# Reading a nanobody interface with a GAF domain protein

The target is a GAF domain-containing protein from Alphaproteobacteria, possibly a single domain of it. Its site draws on helices, strands and loops, mixing aromatic, aliphatic and charged side chains.

Target sequence: MTPFETCLAALRQPGPPQALFEVVDRALAETVGHKLFTLLYVAPSGKRVKRIYTNMPKEYPVGGYKEITDSPWHQRVIQGRQAWVGHDAKDIAWAFFDHELIVSLGCESAVNVPVIYAGRVLGTLNLLDAAGHYRDSDVTEIEPFAALLIGPFLDAIAADPGHGA

Starting binder, a 121-residue nanobody: QVQLQESGGGLVQPGGSLRLSCAASGFTISDDMMSWVRQAPGEGREWVSSIKPGSDKTWYADSVKGRFTIARDNVKNTLYLLMDSLKSDDTAVYYCAKGDLGEPPAGPEYWGQGTQVTVSS

Predicted starting complex, target first:
């Protein structure tokens, strides 16, 4: 089975979405590669995001909210519904508030892909690796995996304490 | 409820020193990533320093390395920024922040009200 077909098989299994996230993590490591992989959903208010998956839980734990701001990155990815690719440490410093921590982990390139349903950004799928690892063309390879996350992200948003407020 | 209250800012001459404090309530500061962030007039917010939950591991922006020290007092539940060799470029409002500031790009979960630092002769 291809990495994507393995994710499709995992999508169909009963249980919590953690198992799917772990299979997607491995599949993307095989397809494009990464050192850091995270998934975050946009909370119901539209003003905060929350990490629900990480392959580096000591540095980037799940839980807790982070604020959506008016930065150029948020304008592109969240409001503009466009993927962003950072090619080197200069791009990381432009986009990432904690860029020196990110660089200390060996991450000097990134790709952020919005998880989109019906024109709504539900969250982001995020990969980071060494300088020059990602190219703009990698977005096309990653986007199908982001589509698998629509269901789990809708479930997480519905379960968020702010839902229906 | 989480609250962060900064203090210790003021007017100082170049080469001078200040100690900023951030009194935290509603959570235990050793359990979270804690950071200092600053904003100069007319500019975006700039990350200054962070300290890792449950350890002494610290990180600093290149612009402040060797001059600033982040520390915390777990008994007083207070975060500090010790600023030495201050320059005019350090003039900003300094904010204490709780939460992971990193990946993907985002702001912290909670901010304080900020304290003004002005470096001028």
């Amino acid at each position: 089975m291809t990495p994507f077909e393995t994710c499709l098989a995992a999508l169909r299994q009963p249980g919590p979405p953690q198992a799917l996230f772990e299979v997607v993590d491995r599949a993307l490591a095989e397809t494009v590669g990464h050192k850091l992989f995270t998934l975050l959903y946009v909370a119901p208010s539209g003003k905060r995001v929350k990490r629900i998956y990480t392959n580096m839980p000591k540095e980037y734990p799940v839980g807790g909210y982070k604020e959506i701001t008016d930065s150029p990155w948020h304008q592109r990815v969240i409001q503009g519904r466009q993927a962003w690719v950072g090619h080197d440490a200069k791009d990381i410093a432009w986009a990432f508030f904690d860029h020196e921590l990110i660089v200390s982990l060996g991450c000097e390139s990134a790709v952020n892909v919005p998880v989109i349903y019906a024109g709504r950004v539900l969250g982001t799928l995020n990969l980071l690796d060494a300088a020059g690892h990602y190219r703009d063309s990698d977005v096309t390879e990653i986007e199908p995996f982001a589509a698998l996350l629509i269901g789990p992200f809708l479930d997480a948003i519905a379960a968020d304490p702010g839902h229906g407020a | 409820q989480v609250q962060l209250q900064e203090s210790g800012g003021g007017l100082v001459q170049p080469g001078g020193s200040l100690r900023l404090s951030c009194a935290a309530s509603g959570f235990t500061i050793s359990d979270d990533m804690m950071s200092w962030v600053r904003q100069a007039p007319g500019e975006g917010r700039e990350w200054v320093s962070s300290i890792k939950p449950g350890s002494d591991k610290t990180w600093y922006a290149d612009s402040v390395k060797g001059r600033f020290t982040i520390a915390r007092d777990n008994v007083k539940n207070t975060l500090y920024l010790l600023m030495d060799s201050l320059k005019s470029d350090d003039t900003a409002v300094y904010y204490c922040a709780k939460g992971d500031l990193g990946e993907p790009p985002a702001g912290p979960e909670y901010w304080g009200q900020g304290t003004q630092v002005t470096v001028s002769s």

Numbering runs sequentially along each chain, without an antibody scheme. All structures and binding outcomes here are computed predictions, not measurements.

At the start, the binder's third binding loop, CDR3, reaches target R51, K66, W73 and F96, while its framework meets target F97. Every swap is in the binder, and each mutant is compared with the current lead, initially the starting design.

## M33V and K52M

Problem: With M33V in CDR1 and K52M in CDR2, would the binder hold the target more firmly?

Solution: Yes, a firmer hold is predicted, and this mutant becomes the current lead. M33 only grazes target L101, whereas V33 rests against target P61. K52 has no steady partner, while M52 brushes target K58, E59 and P61. Nearby, binder P53 also gains target P61, and binder E109 forms a salt bridge with target R48. Nonpolar side chains may suit the target's proline, but neither swap is tested alone.

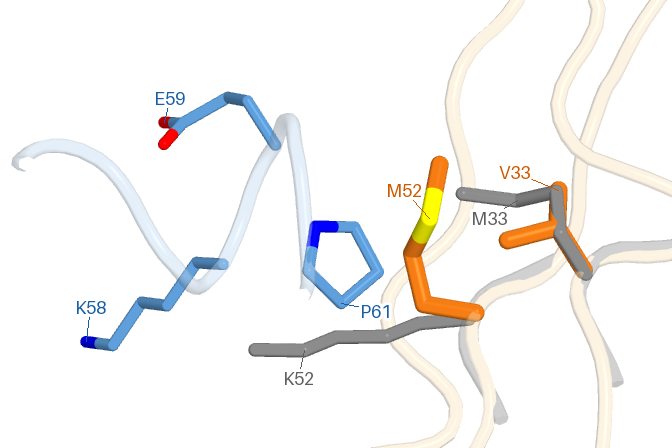
M33V and K52M near target K58, E59 and P61, with the old binder overlaid on the new pose, old side chains gray, new ones orange and target residues blue. Each close-up shows one of several predicted models, with close polar atoms joined by dashes; only those that persist from model to model count as bonds in the text.

## P105I

Problem: Would P105I, in CDR3, be worth keeping?

Solution: No, predicted binding declines sharply. P105 nestles against target W73, A95 and F96, and its backbone hydrogen-bonds to target H74. With isoleucine, the binder cannot be placed reliably. Branching next to the backbone may disturb the loop's shape.

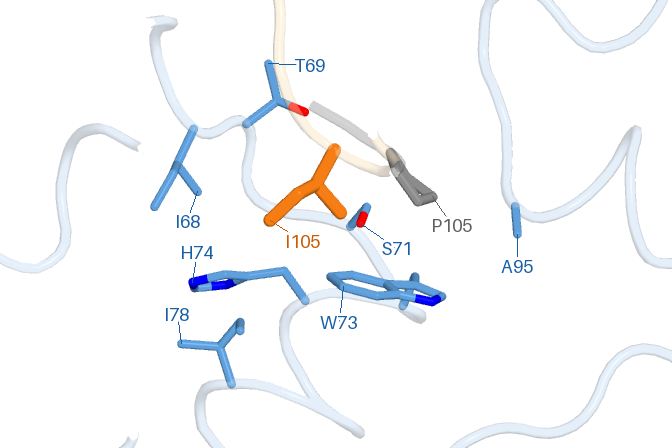
P105I with target T69, W73, H74 and A95.

## P105Y

Problem: Is the binder worse after P105Y than the current lead?

Solution: Yes, it is predicted to bind worse. Tyrosine keeps proline's partners, target W73 and A95, adds target S71 and W94, and hydrogen-bonds to the target backbone at T69, W94 and A95. The position loses target H74 and F96, however, and accommodating the ring may cost more than the new bonds return.

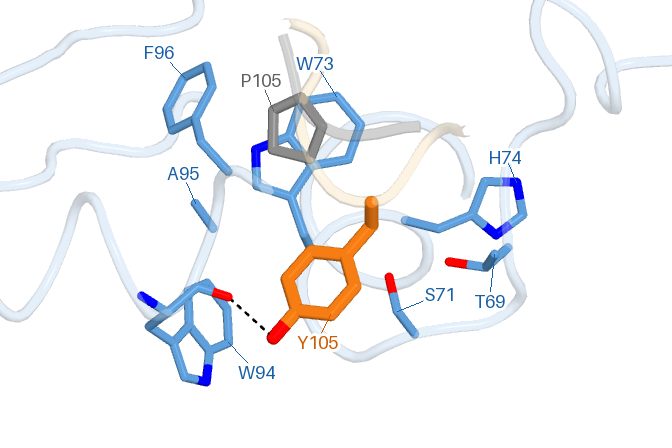
P105Y with target T69, S71, W73, W94 and A95.

## W59R

Problem: Is binding enhanced by W59R, in CDR2?

Solution: No, modelled binding is diminished. Tryptophan lies against target E59 and L101. Arginine stays with target E59 and hydrogen-bonds to its backbone, but gives up the leucine, which probably prefers a broad nonpolar partner. Binder V33 and P53 also lose target P61.

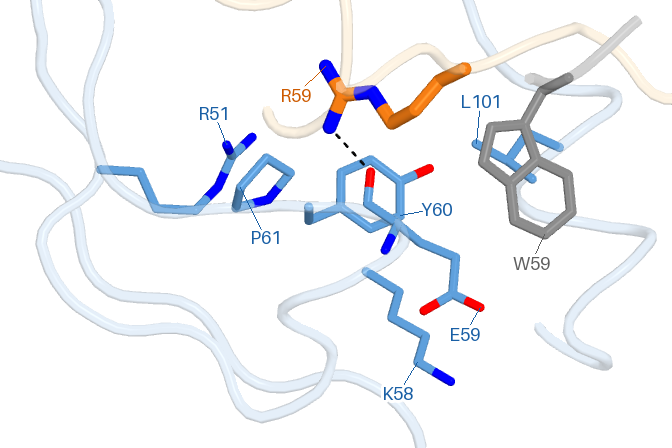
W59R with target E59, P61 and L101.

## P105F

Problem: If we introduce P105F, should we expect improvement?

Solution: No, expect no meaningful change, so the current lead stays. Like tyrosine, phenylalanine trades target H74 and F96 for S71, W94 and backbone hydrogen bonds with T69 and A95. The rings differ only by a hydroxyl, suggesting that this polar group accounts for tyrosine's poorer showing.

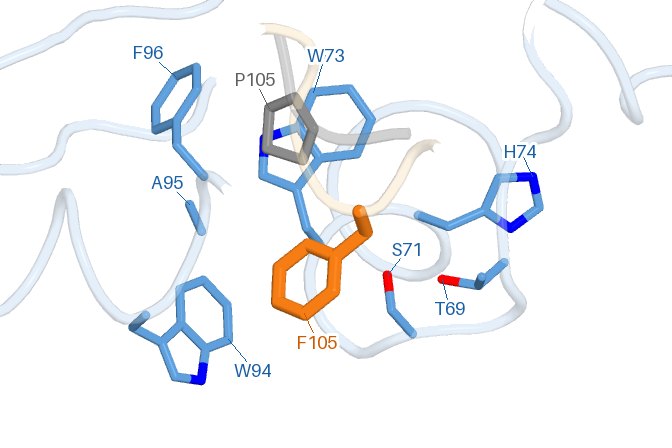
P105F with target T69, W73, W94 and A95.

## G107A

Problem: With G107A in CDR3, would the binder grip more firmly?

Solution: No, a looser grip is predicted. Both residues make a backbone hydrogen bond with target E67, but binder E103 loses its salt bridge to target R51 and its hydrogen bond to target D98. The added methyl may alter the loop's shape.

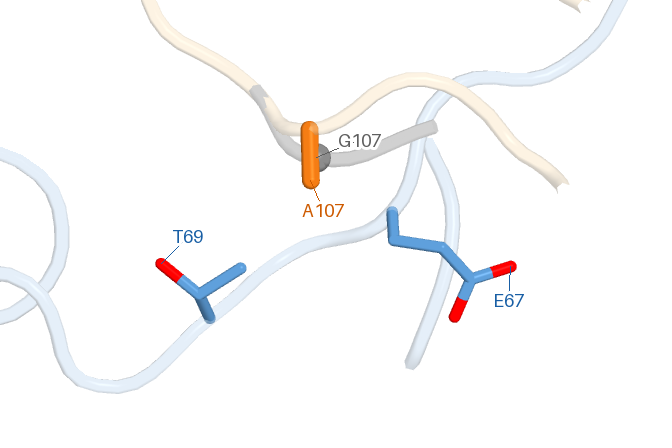
G107A with target E67 and T69.

## G102S

Problem: Would the CDR3 swap G102S be worth adopting?

Solution: No, computed binding falls steeply. The G102 backbone hydrogen-bonds to target K66, while the serine mutant has no dependable placement. This spot may need glycine's small size or its unusual backbone angles.

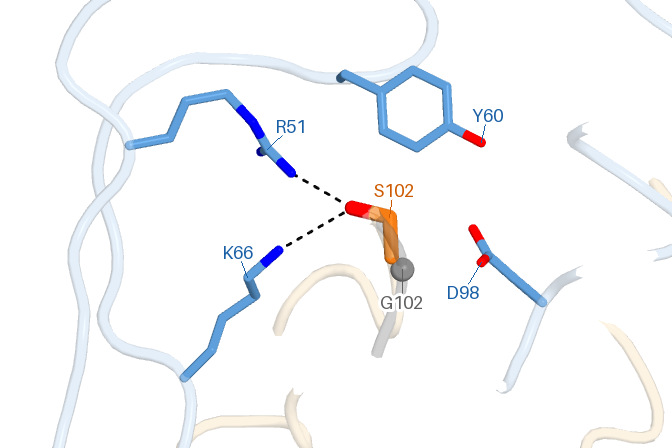
G102S with target R51, Y60, K66 and D98.

## E109N

Problem: Does E109N, in CDR3, make a worse binder than the current lead?

Solution: Yes, it is predicted to bind far worse. E109 pairs with positively charged target R48 and leans on target Y65. Asparagine is shorter and neutral, so lost reach or charge could matter, though the mutant's position is too uncertain to confirm either.

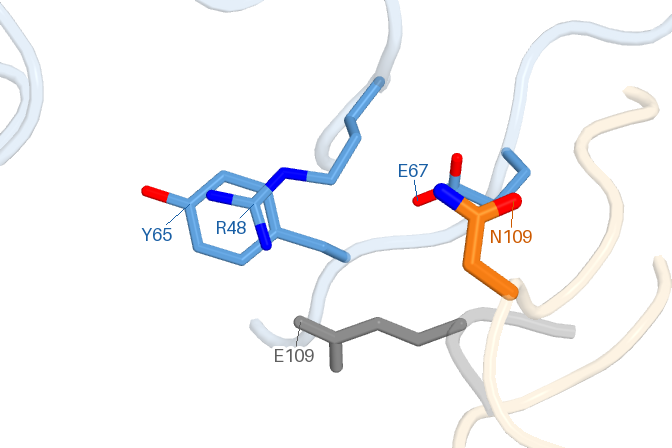
E109N, overlaid on the earlier design's pose, with target R48, Y65 and E67.

## P105I and E109M

Problem: Do P105I and E109M together enhance binding?

Solution: No, predicted binding is greatly diminished, and no trustworthy complex emerges. The swaps remove the proline beside target W73 and the charge facing target R48. P105I does badly alone, so methionine's own effect is unknown.

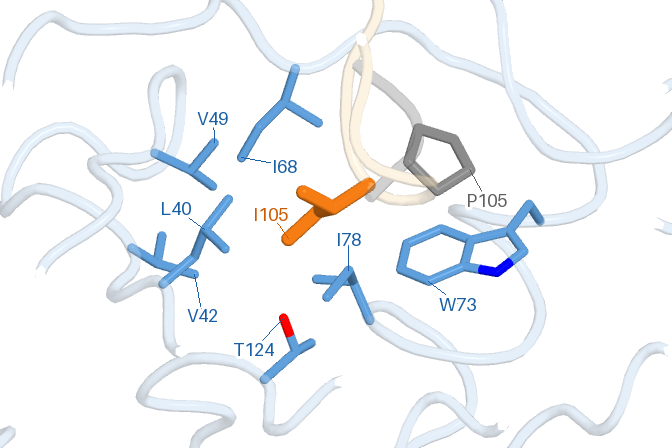
P105I with target L40, V49, I68 and W73.

## E109Q

Problem: Should we expect E109Q to improve the binder?

Solution: No, expect a large decline, with no clear bound arrangement. Glutamine has glutamate's length but cannot form its salt bridge with target R48. Together with E109N, this suggests that the negative charge matters.

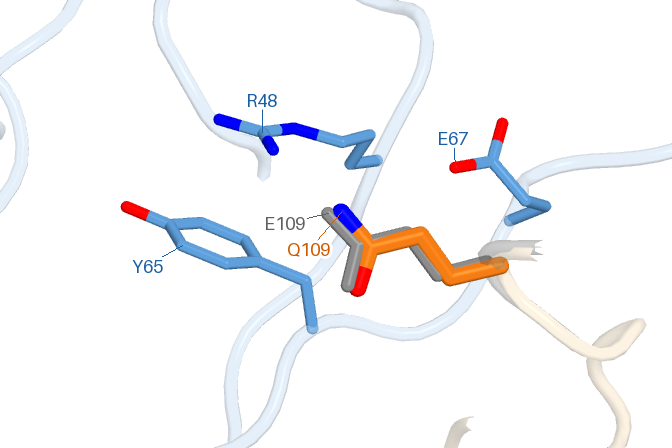
E109Q with target R48, Y65 and E67.

## V33F and E109P

Problem: Would V33F with E109P give a firmer hold?

Solution: No, the predicted hold is far weaker, and the new contacts cannot be read reliably. A bulky ring replaces the valine beside target P61, while proline removes the charge facing target R48 and constrains the backbone. The charge loss may suffice, but the swaps are not separated.

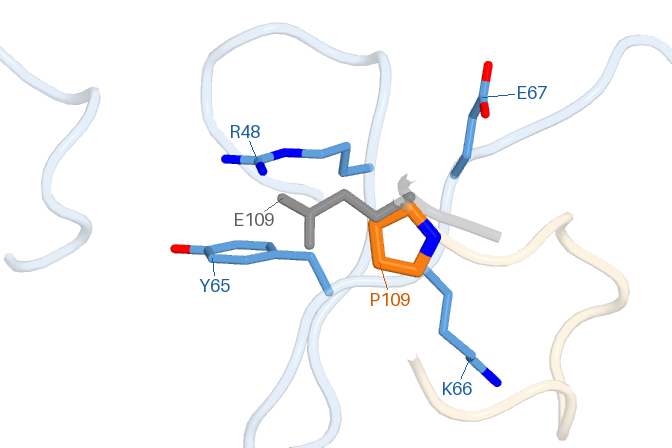
E109P with target R48, Y65, K66 and E67.

## E103D and A106P

Problem: Would E103D and A106P, both in CDR3, be worth keeping?

Solution: No, modelled binding drops heavily, leaving the binder's placement unresolved. E103 reaches among target L36, Y60, F96 and L128, with a hydrogen bond to target T38 and a salt bridge to target R51. A106 touches target K66. Aspartate may fall short, or proline may distort the loop.

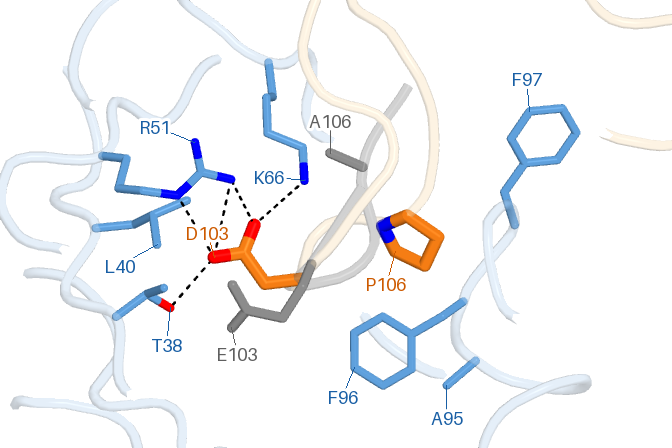
E103D and A106P with target T38, R51, K66 and F96.

## L101I

Problem: Is the binder worse after L101I in its CDR3?

Solution: No, it is predicted to bind about the same, and the swap is not kept. Both isomers sit against target F97, so this nonpolar contact seems tolerant of shape.

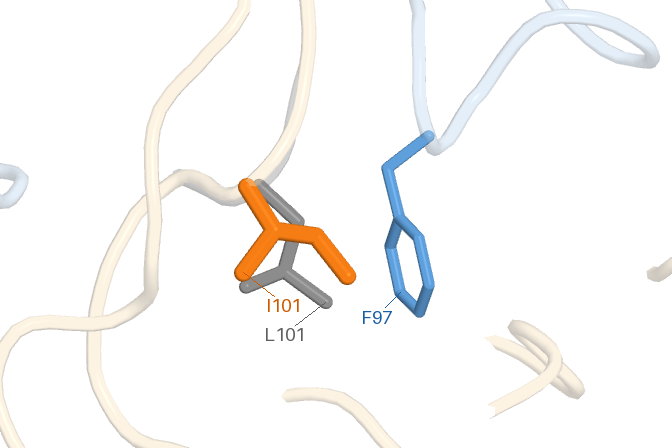
L101I with target F97.

## D32Y and L101T

Problem: Is binding enhanced by D32Y, in CDR1, together with L101T?

Solution: No, computed binding is essentially unaltered, and the current lead stands. Y32 makes fuller contact with target G64 than D32 does, and threonine retains leucine's contact with target F97. The swaps may each be neutral or may cancel out.

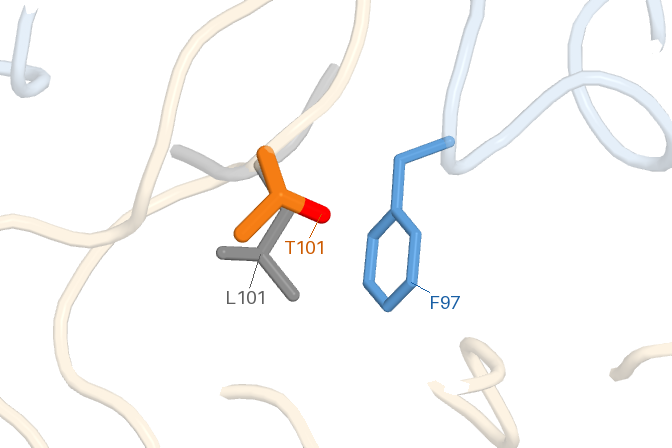
L101T with target F97.

## V33M and P105F

Problem: If we introduce V33M and P105F, should we expect improvement?

Solution: No, expect a decline. The binder shifts, and M33 only skims target E59 and L101, losing valine's contact with target P61. F105 makes the same contacts as in the single mutant. Since P105F alone changes little, V33M is the likelier cause.

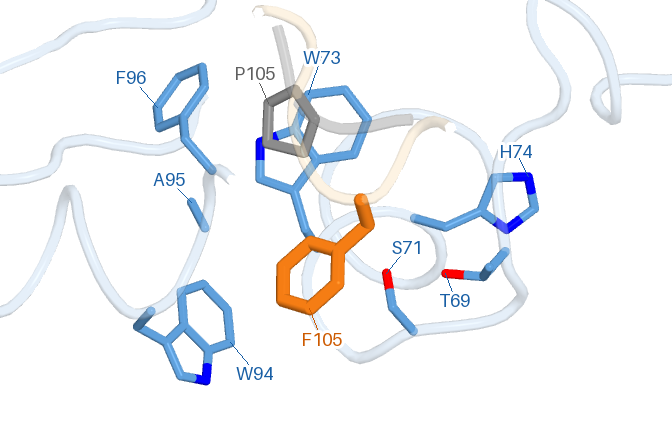
P105F with target T69, S71, W73 and A95.

## P105G

Problem: With P105G, would the binder hold on more firmly?

Solution: Yes, a much firmer hold is predicted, and this mutant becomes the current lead. Glycine gives up proline's contacts and hydrogen-bonds through its backbone to target T69. The binder shifts, so that its P104 lies against target W73, A95 and F96, its W47 gains target E100 and L101, and its P53 moves from target P61 to K58. Tyrosine and phenylalanine also bond to target T69, so that alone cannot explain the gain. Glycine may allow this bonding with no bulky side chain to accommodate.

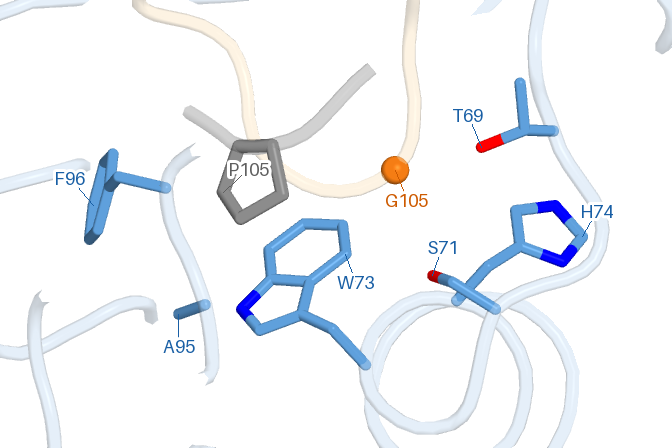
P105G with target T69, W73, A95 and F96.

## V33M and M52R

Problem: Would V33M and M52R be worth adopting together?

Solution: No, predicted binding declines. R52 adds a salt bridge to target E59, which M52 simply rests against, but M33 loses valine's contact with target P61. Binder W59 also exchanges its packing against target S104 and L105 for a hydrogen bond to that serine. Lost packing may outweigh the charge pair, though arginine's own effect is not isolated.

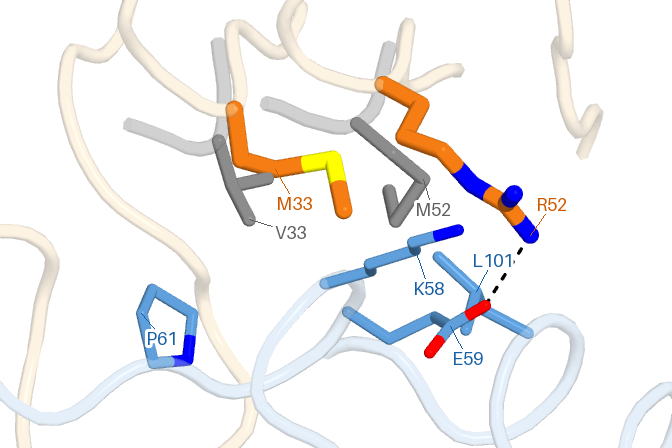
V33M and M52R with target K58, E59, P61 and L101.

## A106V

Problem: Is the binder worse after A106V than the current lead?

Solution: Yes, it is predicted to bind far worse. Alanine lightly brushes target V49 and the loop from K66 to T69. Valine presses against target K66 and E67, while binder D100 loses its backbone hydrogen bond to target K66. Binder E109 regains the salt bridge to target R48, absent in the current lead, without rescuing the mutant. The branched side chain probably crowds a close fit.

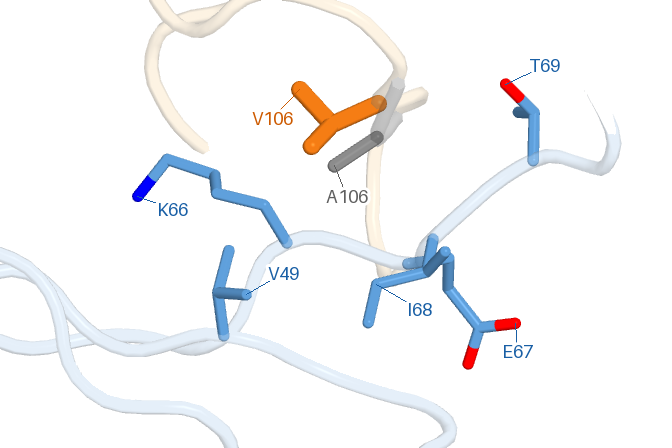
A106V with target V49, K66, E67, I68 and T69.

## What this target wants

The best design carries M33V, K52M and P105G. It is predicted to bind far better than the start, with a confidently modelled interface.

Final sequence: QVQLQESGGGLVQPGGSLRLSCAASGFTISDDVMSWVRQAPGEGREWVSSIMPGSDKTWYADSVKGRFTIARDNVKNTLYLLMDSLKSDDTAVYYCAKGDLGEPGAGPEYWGQGTQVTVSS

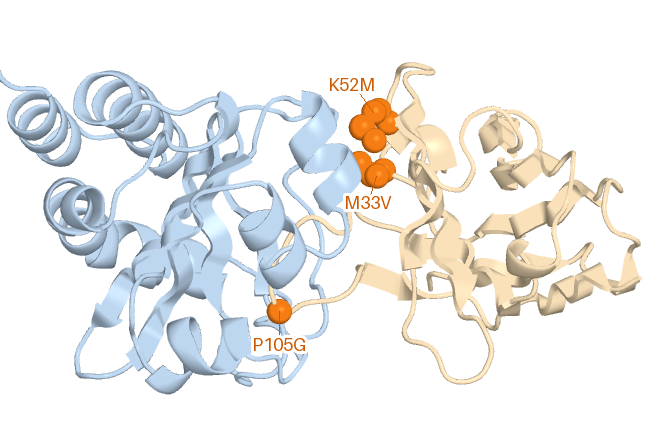
The final complex, with the target pale blue, the binder pale orange and the side chains that differ from the start as orange spheres.

The predictions favor an acidic CDR3 with small residues at its close approaches. Binder D100 and E103 form salt bridges with target R51 and K66, and binder P104 meets target W73, A95 and F96. Glycine is preferred at binder positions 102, 105 and 107, the latter two bonding to the target backbone at T69 and E67. Alanine suits binder position 106. Glutamate is favored at 109, although it was varied only before P105G and its final contact is with target G64.

Around this loop, the predictions favor nonpolar contacts: binder V33 against target P61, M52 beside target E59, and W59 against target L101 and L105. Binder V37, R45, W47 and L101 surround target F97, with isoleucine tolerated in place of that leucine.

In the binder, the predictions argue against enlarging 102, 106 or 107, placing isoleucine or tyrosine at 105, neutralizing 109, putting arginine at 59, and probably restoring methionine at 33.